# Minibinder Mutations Against a GntR Family Regulator

The target is a GntR family transcriptional regulator from Bacillota.

Target sequence: MLFIDYHSRVPIYEQIKEQVIMLINTGVFKPGDRLPSIRNLSNELNINVNTIKRAFSELEHDGITFSAQGRGVFVSENPIGNKKVKSSALEGAKSILSSCKAKGVSKDEVVSLIDDIYSEDNSND

Starting minibinder: SMTLLELNRRVMDALNSPGWKEEIEALFERYMREQAGDGEDAAEARAKYREILRIQMIYFGLMRAERLAEQ

The predicted pose of the binder on its target:
């Protein structure tokens, strides 16, 4: 399920891309899974079809998804874009952290937040 | 019953609230109940959607952080 902030400064096509990438990274969307159809998303969320087409085209260009003979858009089986996905995620994090720094958040406060985020099962609390 | 577009609007409005997590969870539960009902089969469907919501809450938290940073 995708959610759109119509009043955000972030363009809608970018919001779609970021959510799809996050759902892939978290395992909700698995390799070979079919994405929601462009027309269904357009109707359900009242978004121009061309905006969704742009988002899906950019995901495909980055190797994150592929199209299958008019049957839909699917998560790549071996996404070469794993490196691109990681780089995009890190750039997004850097932008947010730069804003935090500009607003007076200290490095120690950021490190504490990072420790909280990474303290789940794979970080050995 | 609440549409997906109305759910989206209410979720975005809730991001401005300190209790946004609870509000979004309640909106999701209402939406799921209206779509599937309250039987045992509907409860299983809602459990599946709660797993998806738990992941989506990460994205909602980032959206809220971005809004707060712009103020």

The structures here are modeled rather than measured, so every binding effect drawn from them is a prediction too.

## Around the target's N-terminus

What happens when the binder's first helix receives L4→H?

Prediction: The mutation is computed to be favorable. Leucine rests against target M1 and E44. Histidine keeps the M1 contact, reaches L45, and hydrogen bonds to E44 and the L2 backbone, suggesting that this site suits a ring that can both pack and bond. Although binder F28 loses contact with target M1, this becomes the working design.

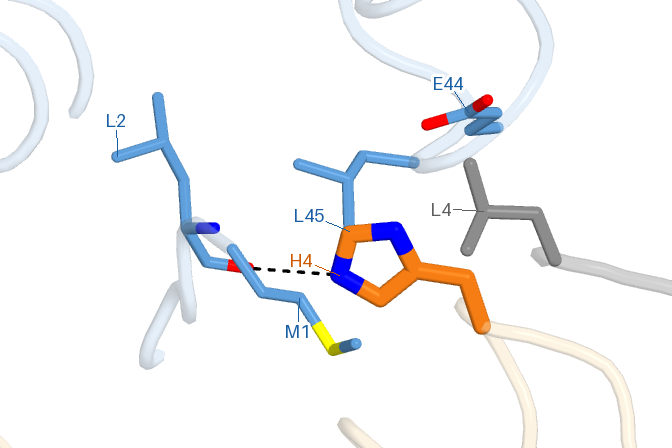
L4→H, with the old side chain gray, the new one orange, and target M1, L2, E44 and L45 blue. Here and below, any dashes link polar atoms that lie close in one sampled model; some don't hold up in repeat predictions, and the text doesn't count them.

How does F60→W, in the binder's third helix, compare?

Prediction: It is computed to be unfavorable. Either ring meets target F3, but binder H4 loses its hydrogen bond to target E44, and binder E70 stops packing against target R9. The larger ring may nudge the binder out of place. F60 stays.

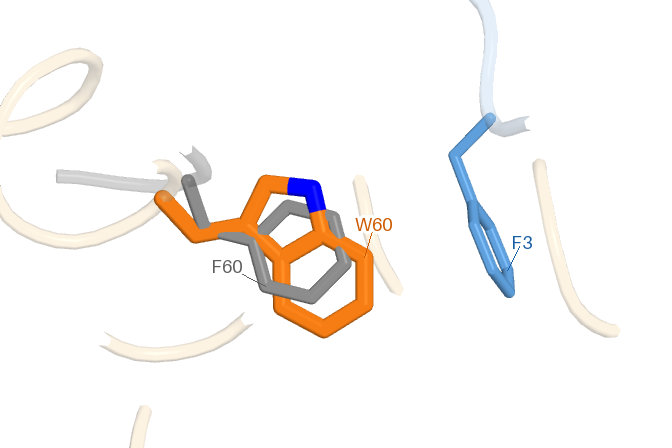
F60→W beside target F3.

What follows from N8→L/V11→Y in the first helix?

Prediction: The pair is computed to be strongly unfavorable and is dropped. Binder N8 lies against target F3 and L45 and hydrogen bonds to the I4 backbone, while binder V11 also touches F3. The mutant cannot be placed reliably on the target. A lost bond or crowding by tyrosine could be responsible.

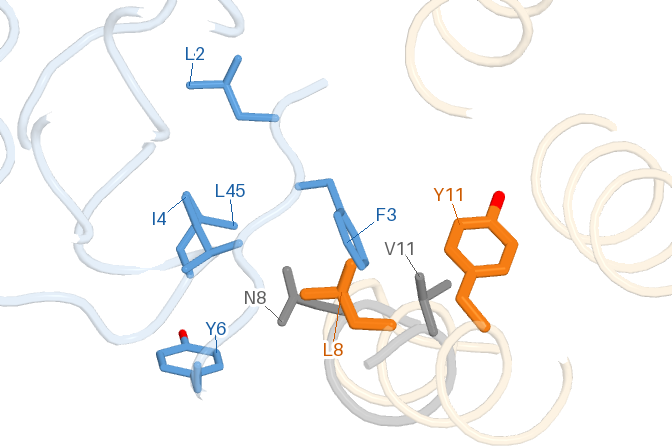
N8→L/V11→Y with target F3, I4 and L45.

## The edges of the interface

Does E70→Y/Q71→L, at the binder's C-terminus, make a difference?

Prediction: The effect is computed to be neutral. Tyrosine still touches target R9 but cannot form glutamate's salt bridge, and the backbone hydrogen bond from binder position 71 to target K103 disappears. These links may contribute little. The working design is unchanged.

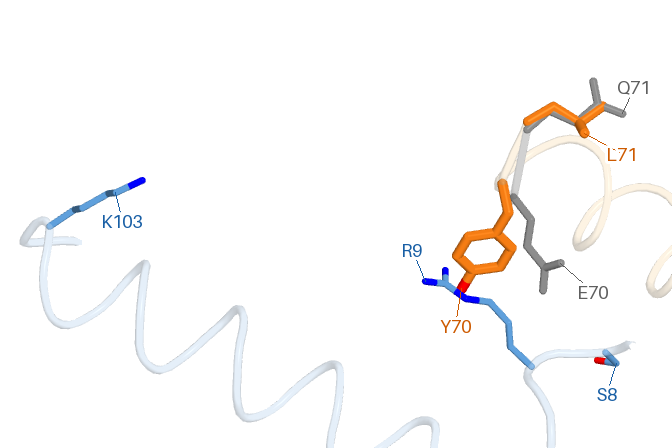
E70→Y/Q71→L near target S8, R9 and K103.

What about Y31→W/A69→Y, in the second and third helices?

Prediction: Together they are computed to be neutral, and neither is kept. Tryptophan contacts target M1 much as binder Y31 does. Binder A69 touches target S99, whereas its replacement finds no lasting partner.

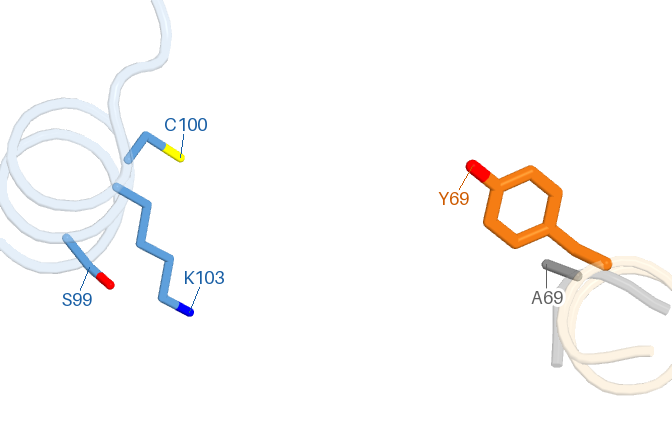
A69→Y near target S99, C100 and K103.

How does the design fare with M32→V in the second helix?

Prediction: Shortening this side chain is computed to make no real difference. Methionine only grazes target M1, and valine makes no consistent contact. Binder Y49 and M63 gain contacts with target M1 and D5, respectively, without evident benefit. M32 stays.

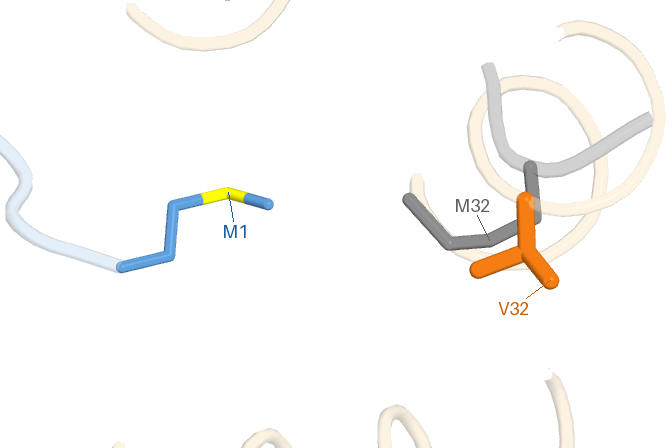
M32→V beside target M1.

What does A69→Y do on its own?

Prediction: Alone, it is computed to be neutral. The contact with target S99 again disappears, while binder M63 meets target D5. The S99 contact therefore seems dispensable, but the working design keeps alanine.

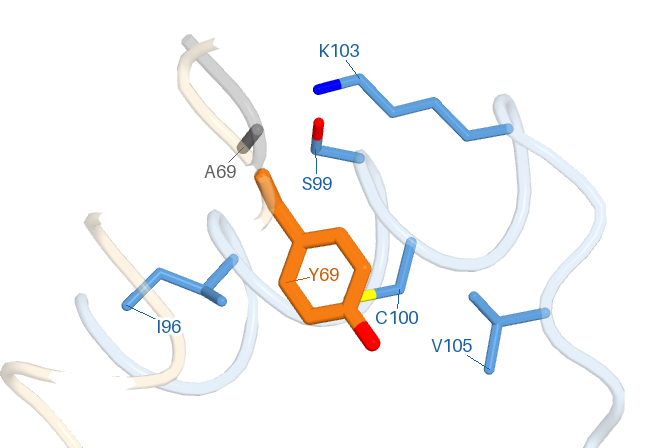
A69→Y with target I96, S99, C100, K103 and V105.

## The first and third helices

Is V11→F, in the first helix, favorable or unfavorable?

Prediction: It is computed to be unfavorable, so V11 remains. Both residues touch target F3, but contacts shift elsewhere. Binder I55, Q56 and M63 gain interactions with target M22, Q19 and D5. Meanwhile, binder H4 loses its bond to target E44, and binder F28 and E70 lose packing against target F3 and R9. The ring may be too bulky to fit without disturbing its neighbors.

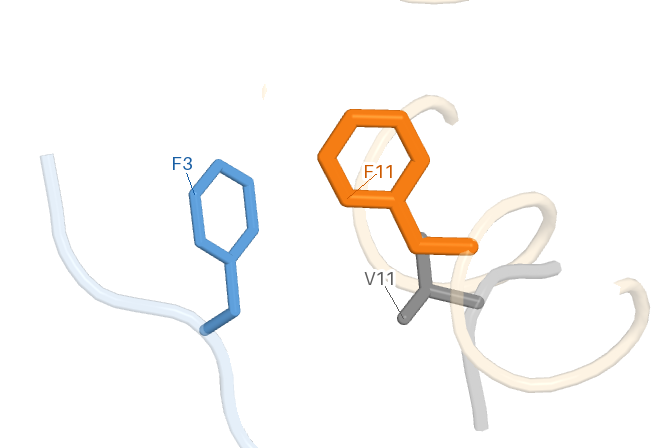
V11→F beside target F3.

What is the effect of A65→I in the third helix?

Prediction: The computed effect is neutral. Alanine brushes target I96 and C100, while isoleucine leans on target L113 instead. Trading one hydrophobic contact for another appears to gain nothing here, and A65 stays.

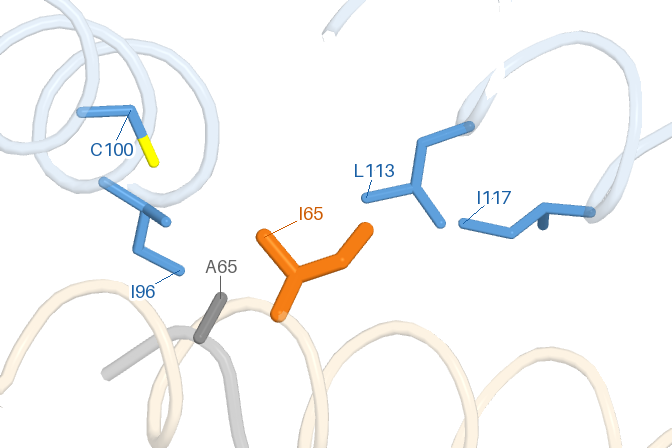
A65→I among target I96, C100, L113 and I117.

Does R54→K, on the same helix, matter?

Prediction: This swap is computed to leave binding about the same. Both side chains are positive and neither engages the target consistently, which probably explains the result. It is not carried forward.

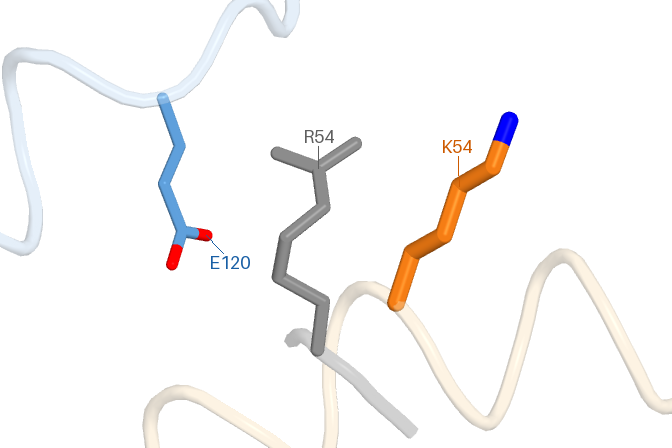
R54→K with target E120.

How does M12→L, in the first helix, turn out?

Prediction: Leucine is computed to be unfavorable. Binder M12 spans target I4 and D5, but leucine retains only D5. Methionine's longer, unbranched chain probably reaches where a branched one cannot, and it is retained.

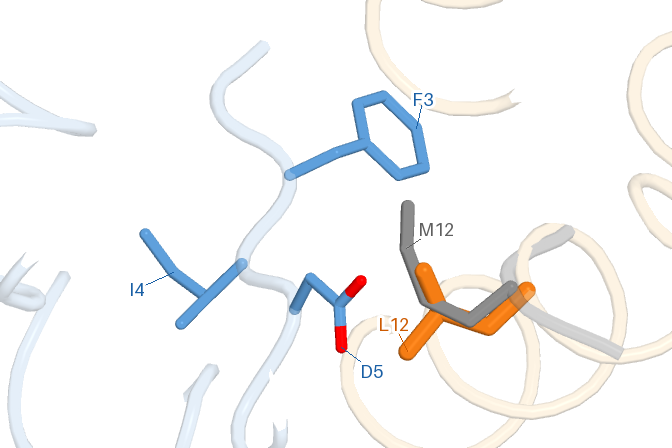
M12→L beside target F3, I4 and D5.

What comes of N8→V/I52→F, in the first and third helices?

Prediction: This design is computed to be highly unfavorable and is set aside. No dependable bound arrangement emerges. Valine cannot supply the side-chain hydrogen bond from binder N8 to the target I4 backbone, and phenylalanine adds bulk where binder I52 meets target V28. Either could contribute.

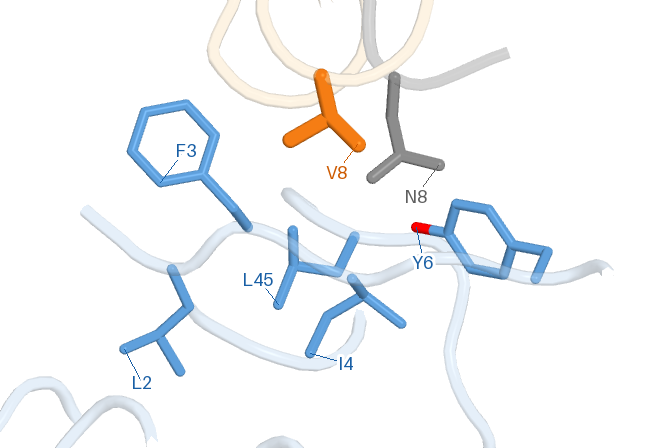
N8→V with target F3, I4 and L45.

What happens with I55→A in the third helix?

Prediction: The mutation is computed to be strongly favorable and joins H4 in the working design. Alanine touches target T26, as isoleucine does. The gains lie elsewhere, with binder M12, Y49 and E51 now meeting target F3, M1 and V28, respectively. A smaller side chain may let the binder settle more closely against the target.

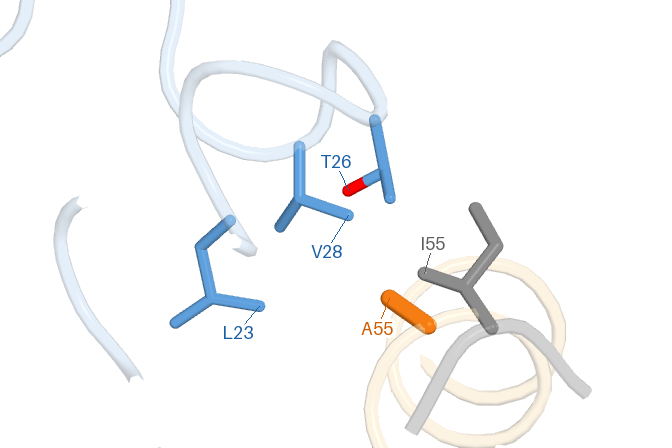
I55→A near target L23, T26 and V28.

How does this working design respond to N8→Y/I52→V?

Prediction: The combination is computed to be very unfavorable, and the binder's placement becomes uncertain. Tyrosine puts a large ring where binder N8 fits against target F3 and L45 and bonds to I4. Binder I52 only skims target M1 and V28, so position 8 is the likelier cause, though it is not isolated. Neither mutation is kept.

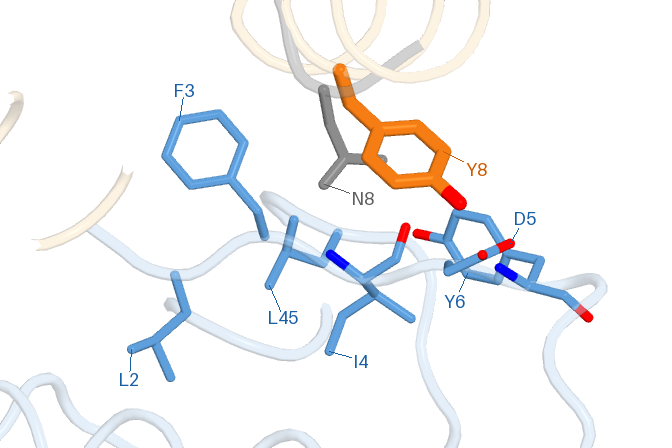
N8→Y laid onto the earlier design's pose, with target F3, I4 and L45.

And what of N8→I/E66→A, again in the first and third helices?

Prediction: This pair is computed to be strongly unfavorable too, and is discarded. The modeled complex is too uncertain to show new contacts. Binder E66 has only glancing contact with target S8 and V10, so suspicion falls on losing the N8 amide. Burying the target I4 backbone without its bonding partner would plausibly be costly.

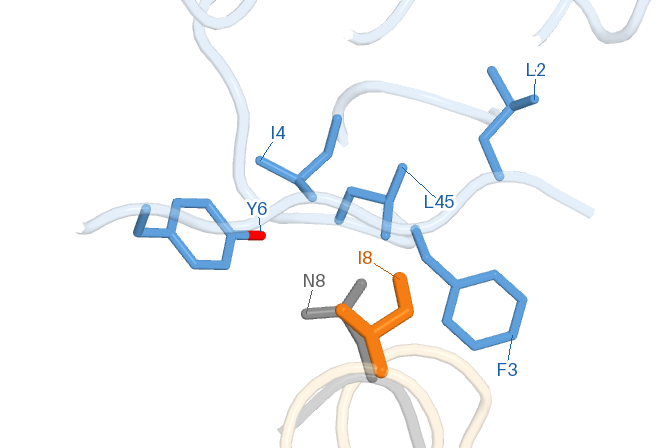
N8→I laid onto the earlier design's pose, with target F3, I4 and L45.

What does Q56→F/E70→R do in the third helix?

Prediction: The pair is computed to be favorable, and both mutations are kept. Binder Q56 touches target F3 and hydrogen bonds to Q19 and the M1 backbone. Phenylalanine gives up those bonds but nestles among target F3, Q19, M22 and L23, and binder F28 regains target M1. Binder R70 touches target R9, replacing a salt bridge with neighboring positive charges. Filling the largely hydrophobic patch may outweigh that repulsion, but neither mutation is tested alone.

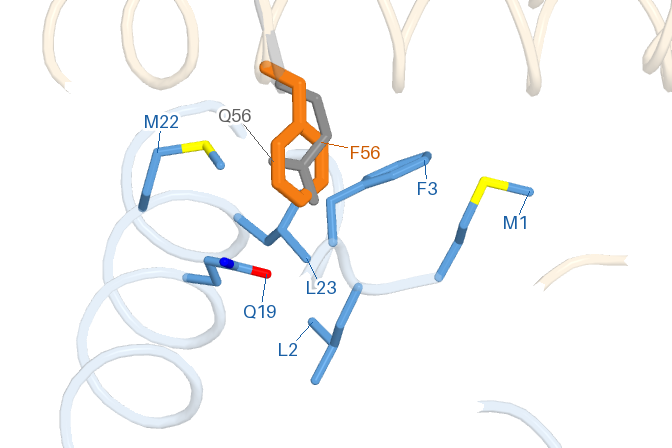
Q56→F among target M1, F3, Q19, M22 and L23.

## The interface as a whole

The best design carries L4→H/I55→A/Q56→F/E70→R and is computed to be far more favorable than the start, with a confidently modeled interface.

Its sequence: SMTHLELNRRVMDALNSPGWKEEIEALFERYMREQAGDGEDAAEARAKYREILRAFMIYFGLMRAERLARQ

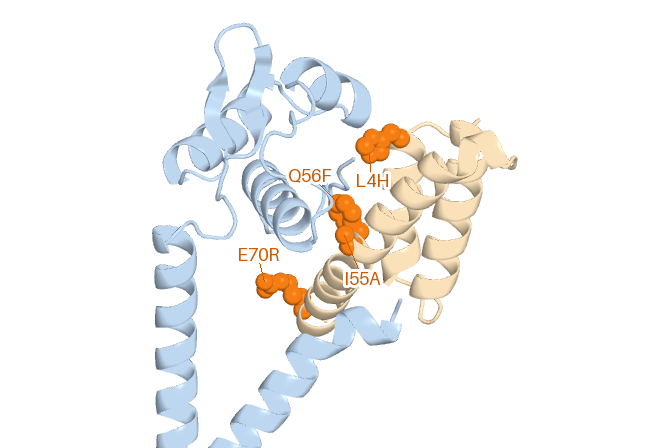
The final complex, with the target pale blue, the binder pale orange, and side chains that differ from the start as orange spheres.

The predictions favor a binder that surrounds target F3 with hydrophobic side chains, here L7, V11, M12, F28, F56 and F60, while hydrogen bonding to the nearby backbone. Histidine at binder position 4 bonds to target L2 and E44, and asparagine at position 8 bonds to target I4. Every design replacing N8 fares far worse, although each also carries another mutation.

Along the binder's third helix, the predictions favor a small residue at 55, facing target T26. They also support phenylalanine at 56, against target M22 and L23, at least when paired with R70. In the final model, binder Y59 hydrogen bonds to target E18 and binder R67 forms a salt bridge with target D5, though neither position is varied.

The predictions argue against enlarging binder V11 to phenylalanine or F60 to tryptophan, shortening M12 to leucine, or trading the N8 amide for a hydrophobic or aromatic group. The mutations tried at binder positions 31, 32, 54, 65, 69 and 71 offer no clear predicted gain.